# Designing a minibinder against kinesin light chain

The target was kinesin light chain from Pleosporales, possibly a single domain of it.

Target sequence: MRALIWKCAITLFSDGRWKEAEDLFEQELQTRKRVLGDEHPHTLSSIGNLASTYGNQGRWKEAEELEVQVMEARKRVLGNEHPHTLTSIDNLA

Starting binder sequence: SDDQSDLSPAQKAEKNRLIAQLQKDRDAYFASGPKTKAEGKALLNSAFDRLDKFFKDNGLSDASSALKAFKGIVLEDLDN

This is the structural model for those sequences.
Amino acid sequence: MRALIWKCAITLFSDGRWKEAEDLFEQELQTRKRVLGDEHPHTLSSIGNLASTYGNQGRWKEAEELEVQVMEARKRVLGNEHPHTLTSIDNLA
Amino acid sequence: SDDQSDLSPAQKAEKNRLIAQLQKDRDAYFASGPKTKAEGKALLNSAFDRLDKFFKDNGLSDASSALKAFKGIVLEDLDN
């Protein structure tokens, strides 16, 4: 992902397309704001519920991918020893 | 259409030289070991500043604004 943004940016600057480059970076910044908002505890709980739904459907790899993301976000936001973080760690075991 | 149509061929060549240096310094940063990451980041920051100075000196405020946003994204990512 970072390498793709870099390659796109370098191409746009080399071609003299500064306004398109600025649009690219504005979109990237909006995506980061959305991701940080998506790390809210209620959002993480909803993603955890989706992971459980995938697990119940036998979609184990998709469930694991979501639960890893939830666990890592909880570590960042709540800390490694928070009860919700420990629950995420247990769900992956 | 491109936004650099007012630049002379010499100005376009200097822009492209500074972009090439920026790419070289980024590649060097990712090739460096842990002990030299801070120096690599400083060199990359300087390469951004040289390109930004070129844009400012040539009255390309839109390019400077775009480059500052790019620099901020890149340097934030290197800190994480």

All structures, and all gains and losses in binding, were computational estimates rather than measurements.

## Round 1

Per the model, glutamate in place of binder Val74 and aspartate in place of Glu76 probably enhanced recognition of the target. In helix 3, Glu74 kept valine's contact with target Trp6 and added a hydrogen bond to the Met1 backbone. The shorter Asp76 traded a salt bridge with target Arg32 for contact with His42 and a hydrogen bond to Ser45. Either swap might have helped, and both were carried forward.

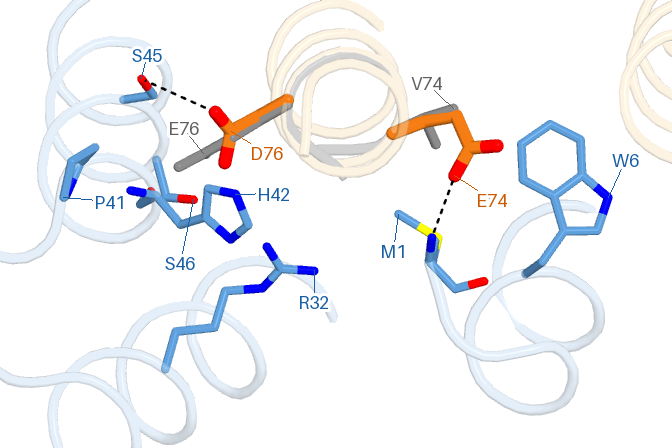
Positions 74 and 76 near target Met1, Trp6, Arg32 and His42, with old side chains gray, new ones orange and target residues blue. Throughout, dashed lines are the polar contacts of just the one model drawn; the description keeps to bonds found in a majority of the models.

## Round 2

Leucine in place of binder Phe48, valine in place of Phe55: predicted binding fell far below the best design so far. No reliable pose emerged. These helix 2 rings had covered target Trp6, Phe13 and Trp18, so smaller side chains may have left gaps.

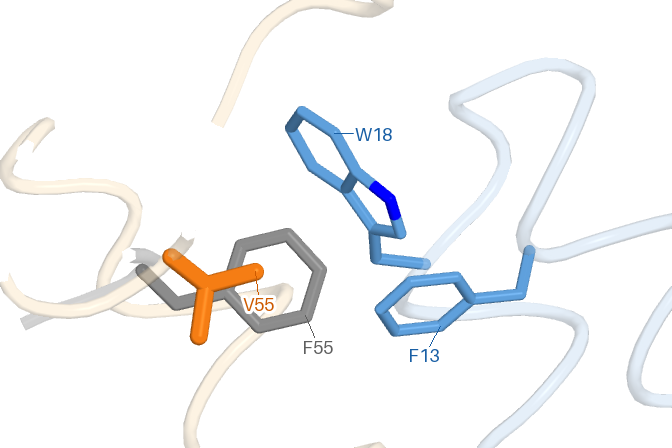
Valine replacing Phe55, by target Phe13 and Trp18.

## Round 3

The variant with valine in place of Gln4 and phenylalanine in place of Lys15 performed far worse in the model than the best design so far, and could not be placed confidently. Gln4, in a loop, had hydrogen-bonded to the target backbone at Asp15, and Lys15, in helix 1, at Phe13 and Ser14. Neither new side chain could donate such bonds.

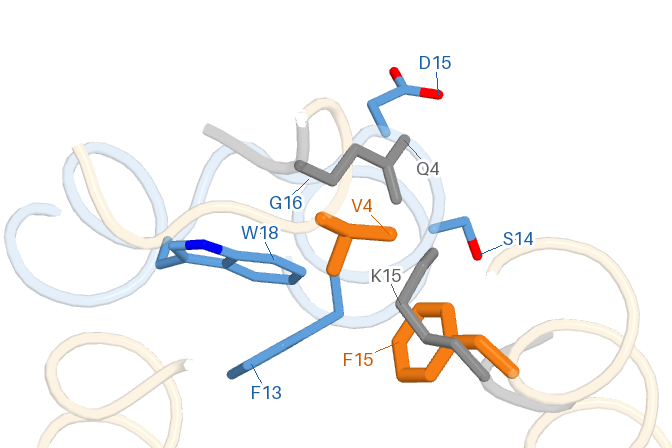
Valine at 4 and phenylalanine at 15, overlaid on the earlier pose by target Phe13 through Gly16.

## Round 4

The binder with aspartate in place of Asn16, valine in place of Glu74 and glutamate in place of Asp76 was predicted to underperform the best design so far. Position 16 still only grazed target Ser14. Val74 lost the hydrogen bond to target Met1, although Glu76 formed others around His42. Undoing round 1 plausibly explained the decline.

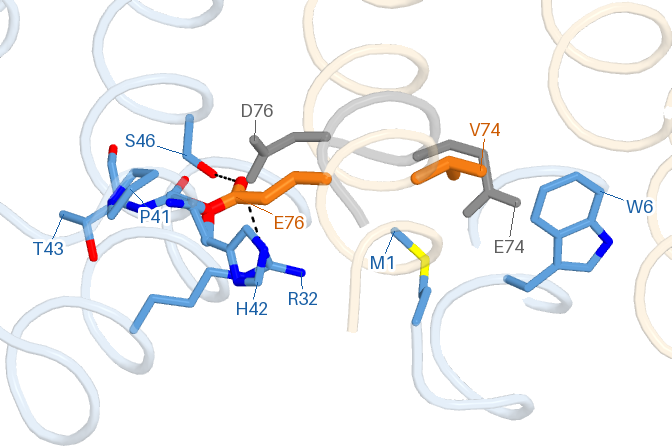
Valine at 74 and glutamate at 76, near target Met1, Trp6 and His42.

## Round 5

According to the model, isoleucine in place of binder Ala66 and leucine in place of Glu74 probably improved recognition. Ile66 kept alanine's contacts with target Phe13 and Glu22 and also reached Ala21 and Thr53, perhaps filling spare room. Leu74 gave up the Met1 hydrogen bond but offered target Trp6 a nonpolar neighbor. Both swaps were kept, their separate contributions unknown.

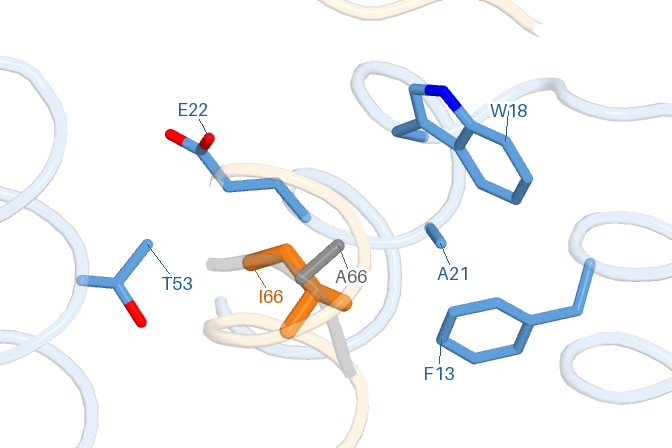
Isoleucine replacing Ala66, among target Phe13, Ala21, Glu22 and Thr53.

## Round 6

Serine in place of binder Arg26, methionine in place of Phe70: computed binding dropped steeply from the best design so far. Ser26 stayed against target Trp6 and hydrogen-bonded to it, while binder Gln23 lost its bond there. Met70 gained target Trp6 but lost Met1, Ala21 and Leu24, suggesting that a flexible chain filled this hydrophobic patch less well than a ring.

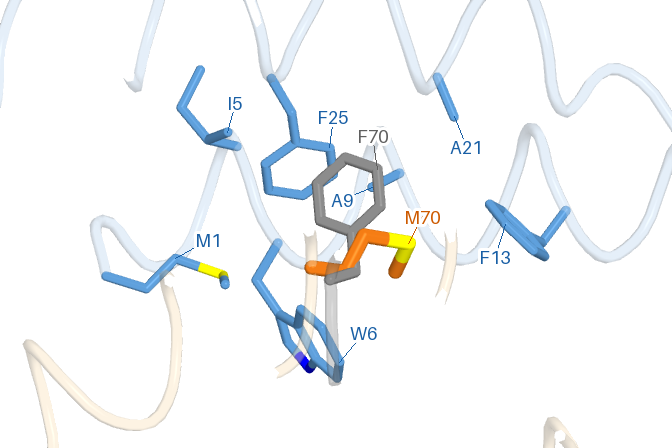
Methionine replacing Phe70, near target Trp6, Ala9, Phe13 and Phe25.

## Round 7

The variant with alanine in place of Ser65, serine in place of Ile66 and leucine in place of Asp76 fared far worse computationally than the best design so far. Ala65 lost serine's hydrogen bond to target Asn56. Ser66 bonded to the target's Trp18 backbone but left Ala21 and Thr53, and Leu76 abandoned His42, merely brushing Leu29 and Arg32. Helix 3 seemed to loosen at several points.

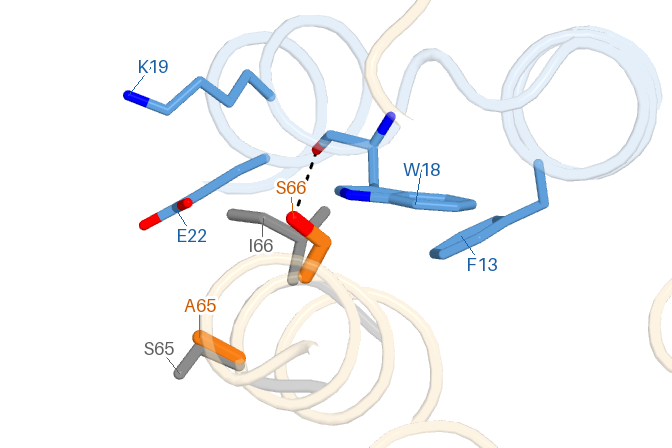
Alanine at 65 and serine at 66, with the old binder overlaid, near target Phe13, Trp18 and Glu22.

## Round 8

The binder with serine in place of Ala10, aspartate in place of Asn16 and tyrosine in place of Asp76 was predicted to outbind the best design so far. Position 10 made no lasting contact, and 16 still skimmed target Ser14. Where aspartate had met only target His42, the broad ring of Tyr76 also lay against Leu36 and His40. That made it the likeliest contributor, though it was never tested alone. All three were carried forward.

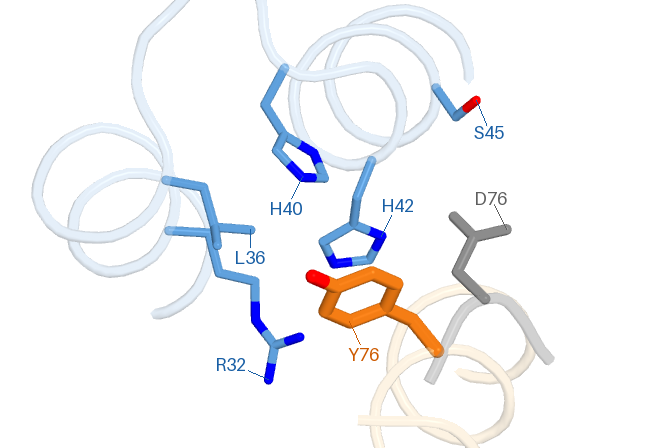
Tyrosine replacing Asp76, beside target Leu36, His40 and His42.

## Round 9

Per the model, threonine in place of binder Ser65, leucine in place of Ile66 and proline in place of Ala69 probably impaired recognition severely. No dependable pose was found. Ser65 had hydrogen-bonded to target Thr53 and Asn56, while Ile66 and Ala69 both met Phe25. Proline, lacking a backbone amide hydrogen, may have disrupted helix 3.

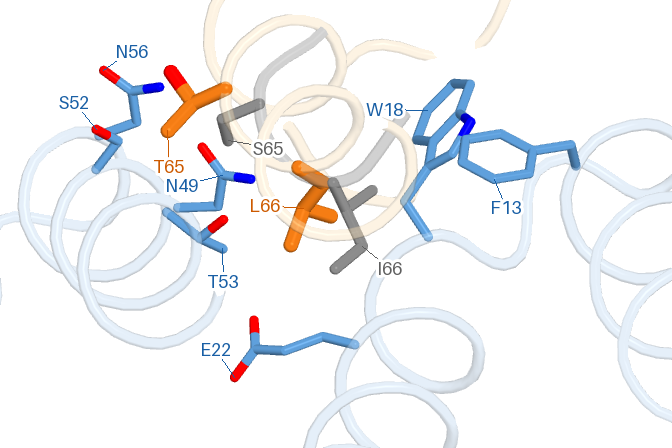
Threonine at 65 and leucine at 66, overlaid on the earlier pose near target Phe13, Glu22, Thr53 and Asn56.

## Round 10

Methionine in place of binder Phe48, isoleucine in place of Leu67: predicted binding was sharply down on the best design so far, with the pose uncertain. The original residues had rested against target Trp6 and Phe13, respectively. Both replacements were hydrophobic, so shape apparently mattered too.

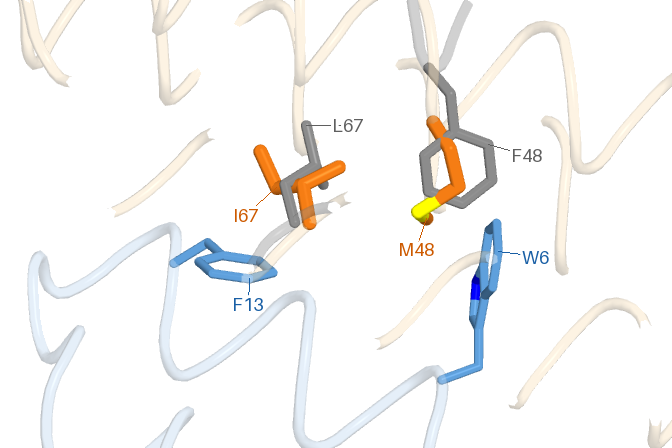
Methionine at 48 and isoleucine at 67, by target Trp6 and Phe13.

## Round 11

The variant with glutamate in place of Gln4, tyrosine in place of Lys15 and leucine in place of Asp77 did far worse in the model than the best design so far, yielding no trustworthy complex. Gln4 had been marginal by then. Losing Lys15's bonds to the target backbone, or Asp77's salt bridge with target Arg32, seemed a likelier cause.

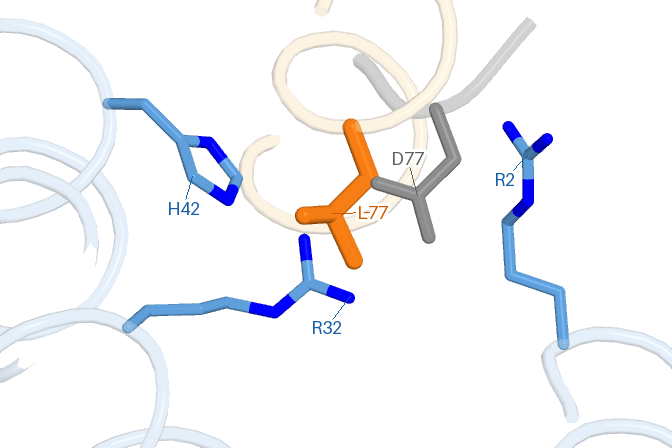
Leucine replacing Asp77, overlaid on the earlier pose near target Arg2 and Arg32.

## Round 12

The binder with tyrosine in place of Ile19 and methionine in place of Leu22 was predicted to trail the best design so far badly. Its placement was unresolved. From helix 1, Ile19 had touched target Ile10 and Phe13, and Leu22 had touched Trp6. Tyrosine may have been too bulky there.

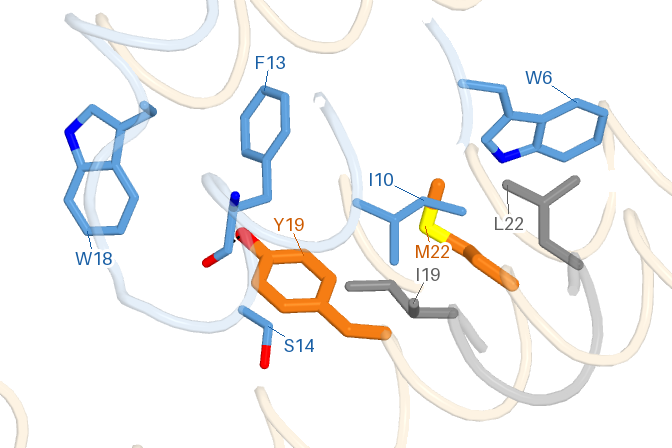
Tyrosine at 19 and methionine at 22, near target Trp6, Ile10 and Phe13.

## Round 13

In the model, tyrosine in place of binder Arg26, alanine in place of Ser61 and glutamate in place of Tyr76 probably weakened recognition. Tyr26 preserved contact with target Trp6, but Ala61 lost touch with Asn56. Glu76 kept target His42 and hydrogen-bonded to Ser45, yet surrendered Leu36 and His40, possibly a poor exchange.

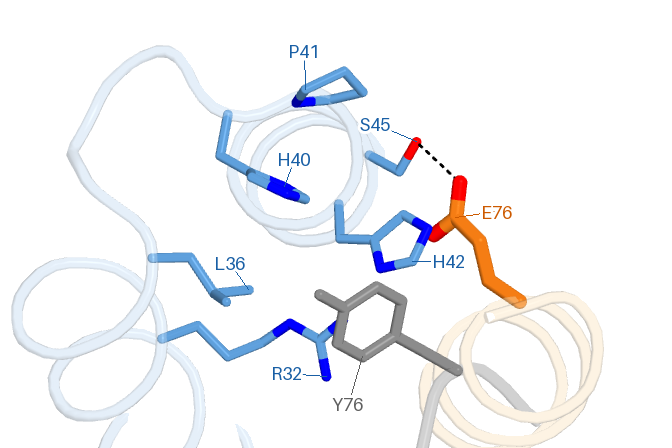
Glutamate replacing Tyr76, near target Leu36, His40, His42 and Ser45.

## Round 14

Threonine in place of binder Ile19, aspartate in place of Ala69: computed binding sank well below the best design so far, without a credible pose. Threonine offered target Ile10 and Phe13 less nonpolar surface. Aspartate may have buried a charge where alanine had fitted against target Phe25 and Asn49.

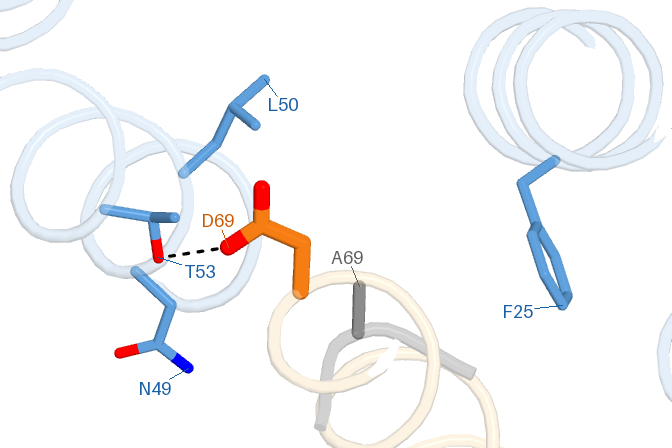
Aspartate replacing Ala69, beside target Phe25 and Asn49.

## Round 15

The variant with glutamine in place of Asp3 and glutamate in place of Arg26 was predicted to perform far worse than the best design so far, and its position was unclear. Asp3 had only skirted target Gly16, Trp18 and Lys19, whereas Arg26 had lain against Trp6. An aromatic face generally suits a positive neighbor better than a negative one, a possible explanation.

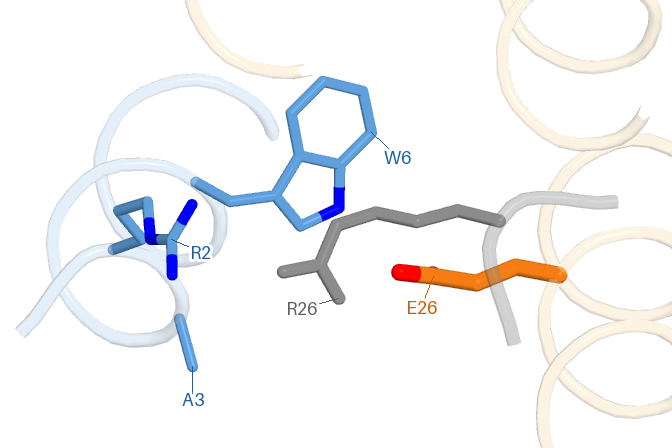
Glutamate replacing Arg26, overlaid on the earlier pose by target Arg2, Ala3 and Trp6.

## Round 16

The binder with leucine in place of Ser1, leucine in place of Phe48 and serine in place of Asp77 was expected to fall far short of the best design so far. The model settled on no firm arrangement. Ser1 had held no stable contact, but the other swaps removed a ring beside target Trp6 and the charge paired with Arg32. Either loss might have sufficed.

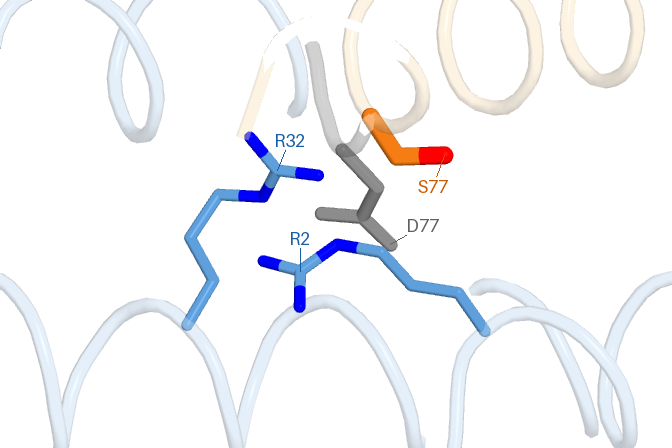
Serine replacing Asp77, near target Arg2 and Arg32.

## Round 17

Per the model, leucine in place of binder Ile73, tryptophan in place of Tyr76 and phenylalanine in place of Leu78 probably harmed recognition greatly. Leu73 kept target Phe25 and Arg32 but exchanged His42 for Glu28. Trp76 retained tyrosine's partners and added Arg32, while position 78 stayed off the interface. These contacts did not explain so large a decline.

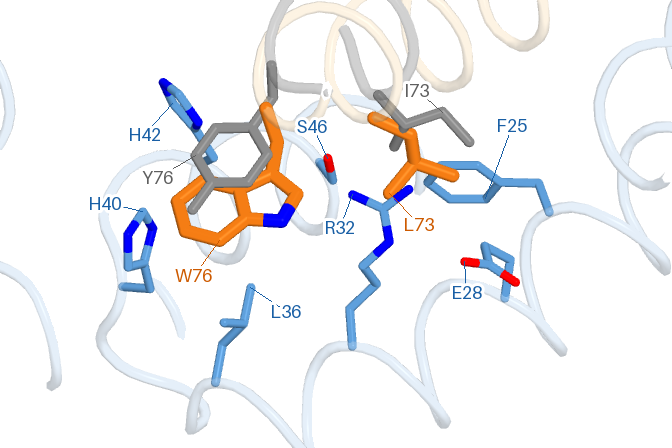
Leucine at 73 and tryptophan at 76, among target Phe25, Arg32, Leu36, His40 and His42.

## Round 18

Lysine in place of binder Ile19, glutamate in place of Gly72: predicted binding was far below the best design so far, and docking was inconclusive. Lysine brought charge to a nonpolar site by target Ile10 and Phe13. Glutamate might also have crowded target His42, which glycine had scarcely reached.

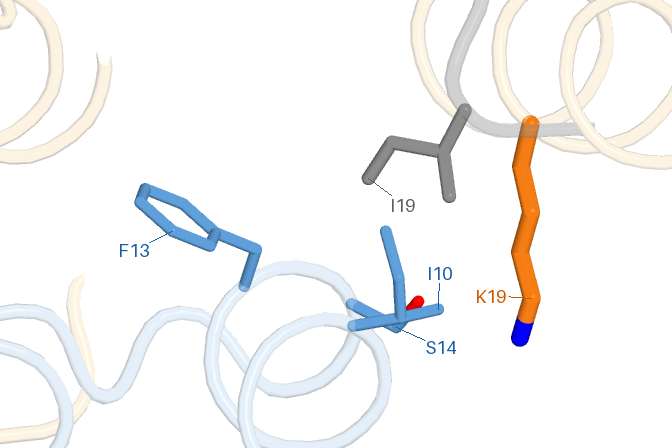
Lysine replacing Ile19, overlaid on the earlier pose by target Ile10, Phe13 and Ser14.

## Round 19

The variant with glutamate in place of Asp16 and aspartate in place of Phe70 fared far worse in the prediction than the best design so far, with no convincing bound structure. Asp16 had been peripheral, but Phe70 had nestled among target Ala9, Phe13, Ala21, Leu24 and Phe25. Burying a carboxylate there was probably costly.

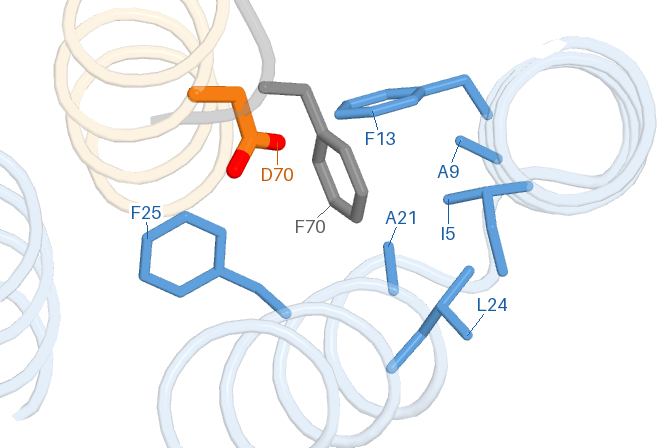
Aspartate replacing Phe70, overlaid on the earlier pose among target Ala9, Phe13, Ala21, Leu24 and Phe25.

## What the target wanted

The best design overall came from round 8 and carried Ser10, Asp16, Ile66, Leu74 and Tyr76. Its interface was confidently modelled, and it was predicted to bind far better than the start.

Final sequence: SDDQSDLSPSQKAEKDRLIAQLQKDRDAYFASGPKTKAEGKALLNSAFDRLDKFFKDNGLSDASSILKAFKGILLYDLDN

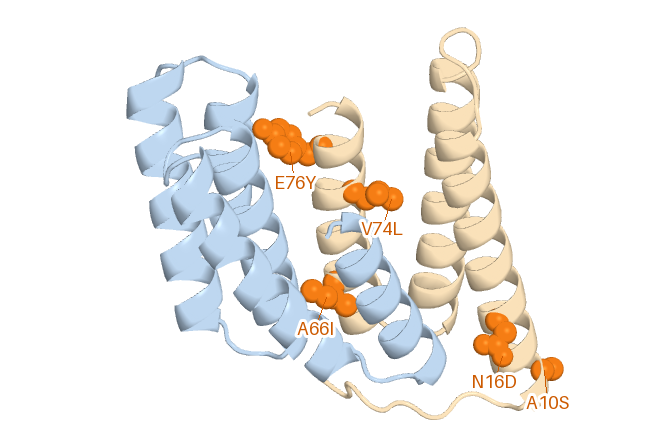
The final complex, with the target pale blue, the binder pale orange and side chains that differ from the start as orange spheres.

The predictions favored close hydrophobic cover of target Trp6, Phe13, Trp18 and Phe25. The binder supplied this with aromatic rings at Phe48, Phe55 and Phe70, branched chains at Ile19, Leu22, Ile66, Leu67, Ile73 and Leu74, and a small Ala69. Tyrosine at 76 was preferred for spanning target Leu36, His40 and His42.

Around that core, the predictions favored keeping binder Lys15 for backbone hydrogen bonds, Arg26 beside target Trp6, Ser61 and Ser65 near target Asn56, and an acidic Asp77 opposite target Arg32.

They disfavored variants that replaced the phenylalanines, put charge at 19, 69 or 70, introduced proline into helix 3, or removed those polar anchors. Even conservative hydrophobic swaps often fared poorly. Because swaps always came in groups, each preference remained an inference.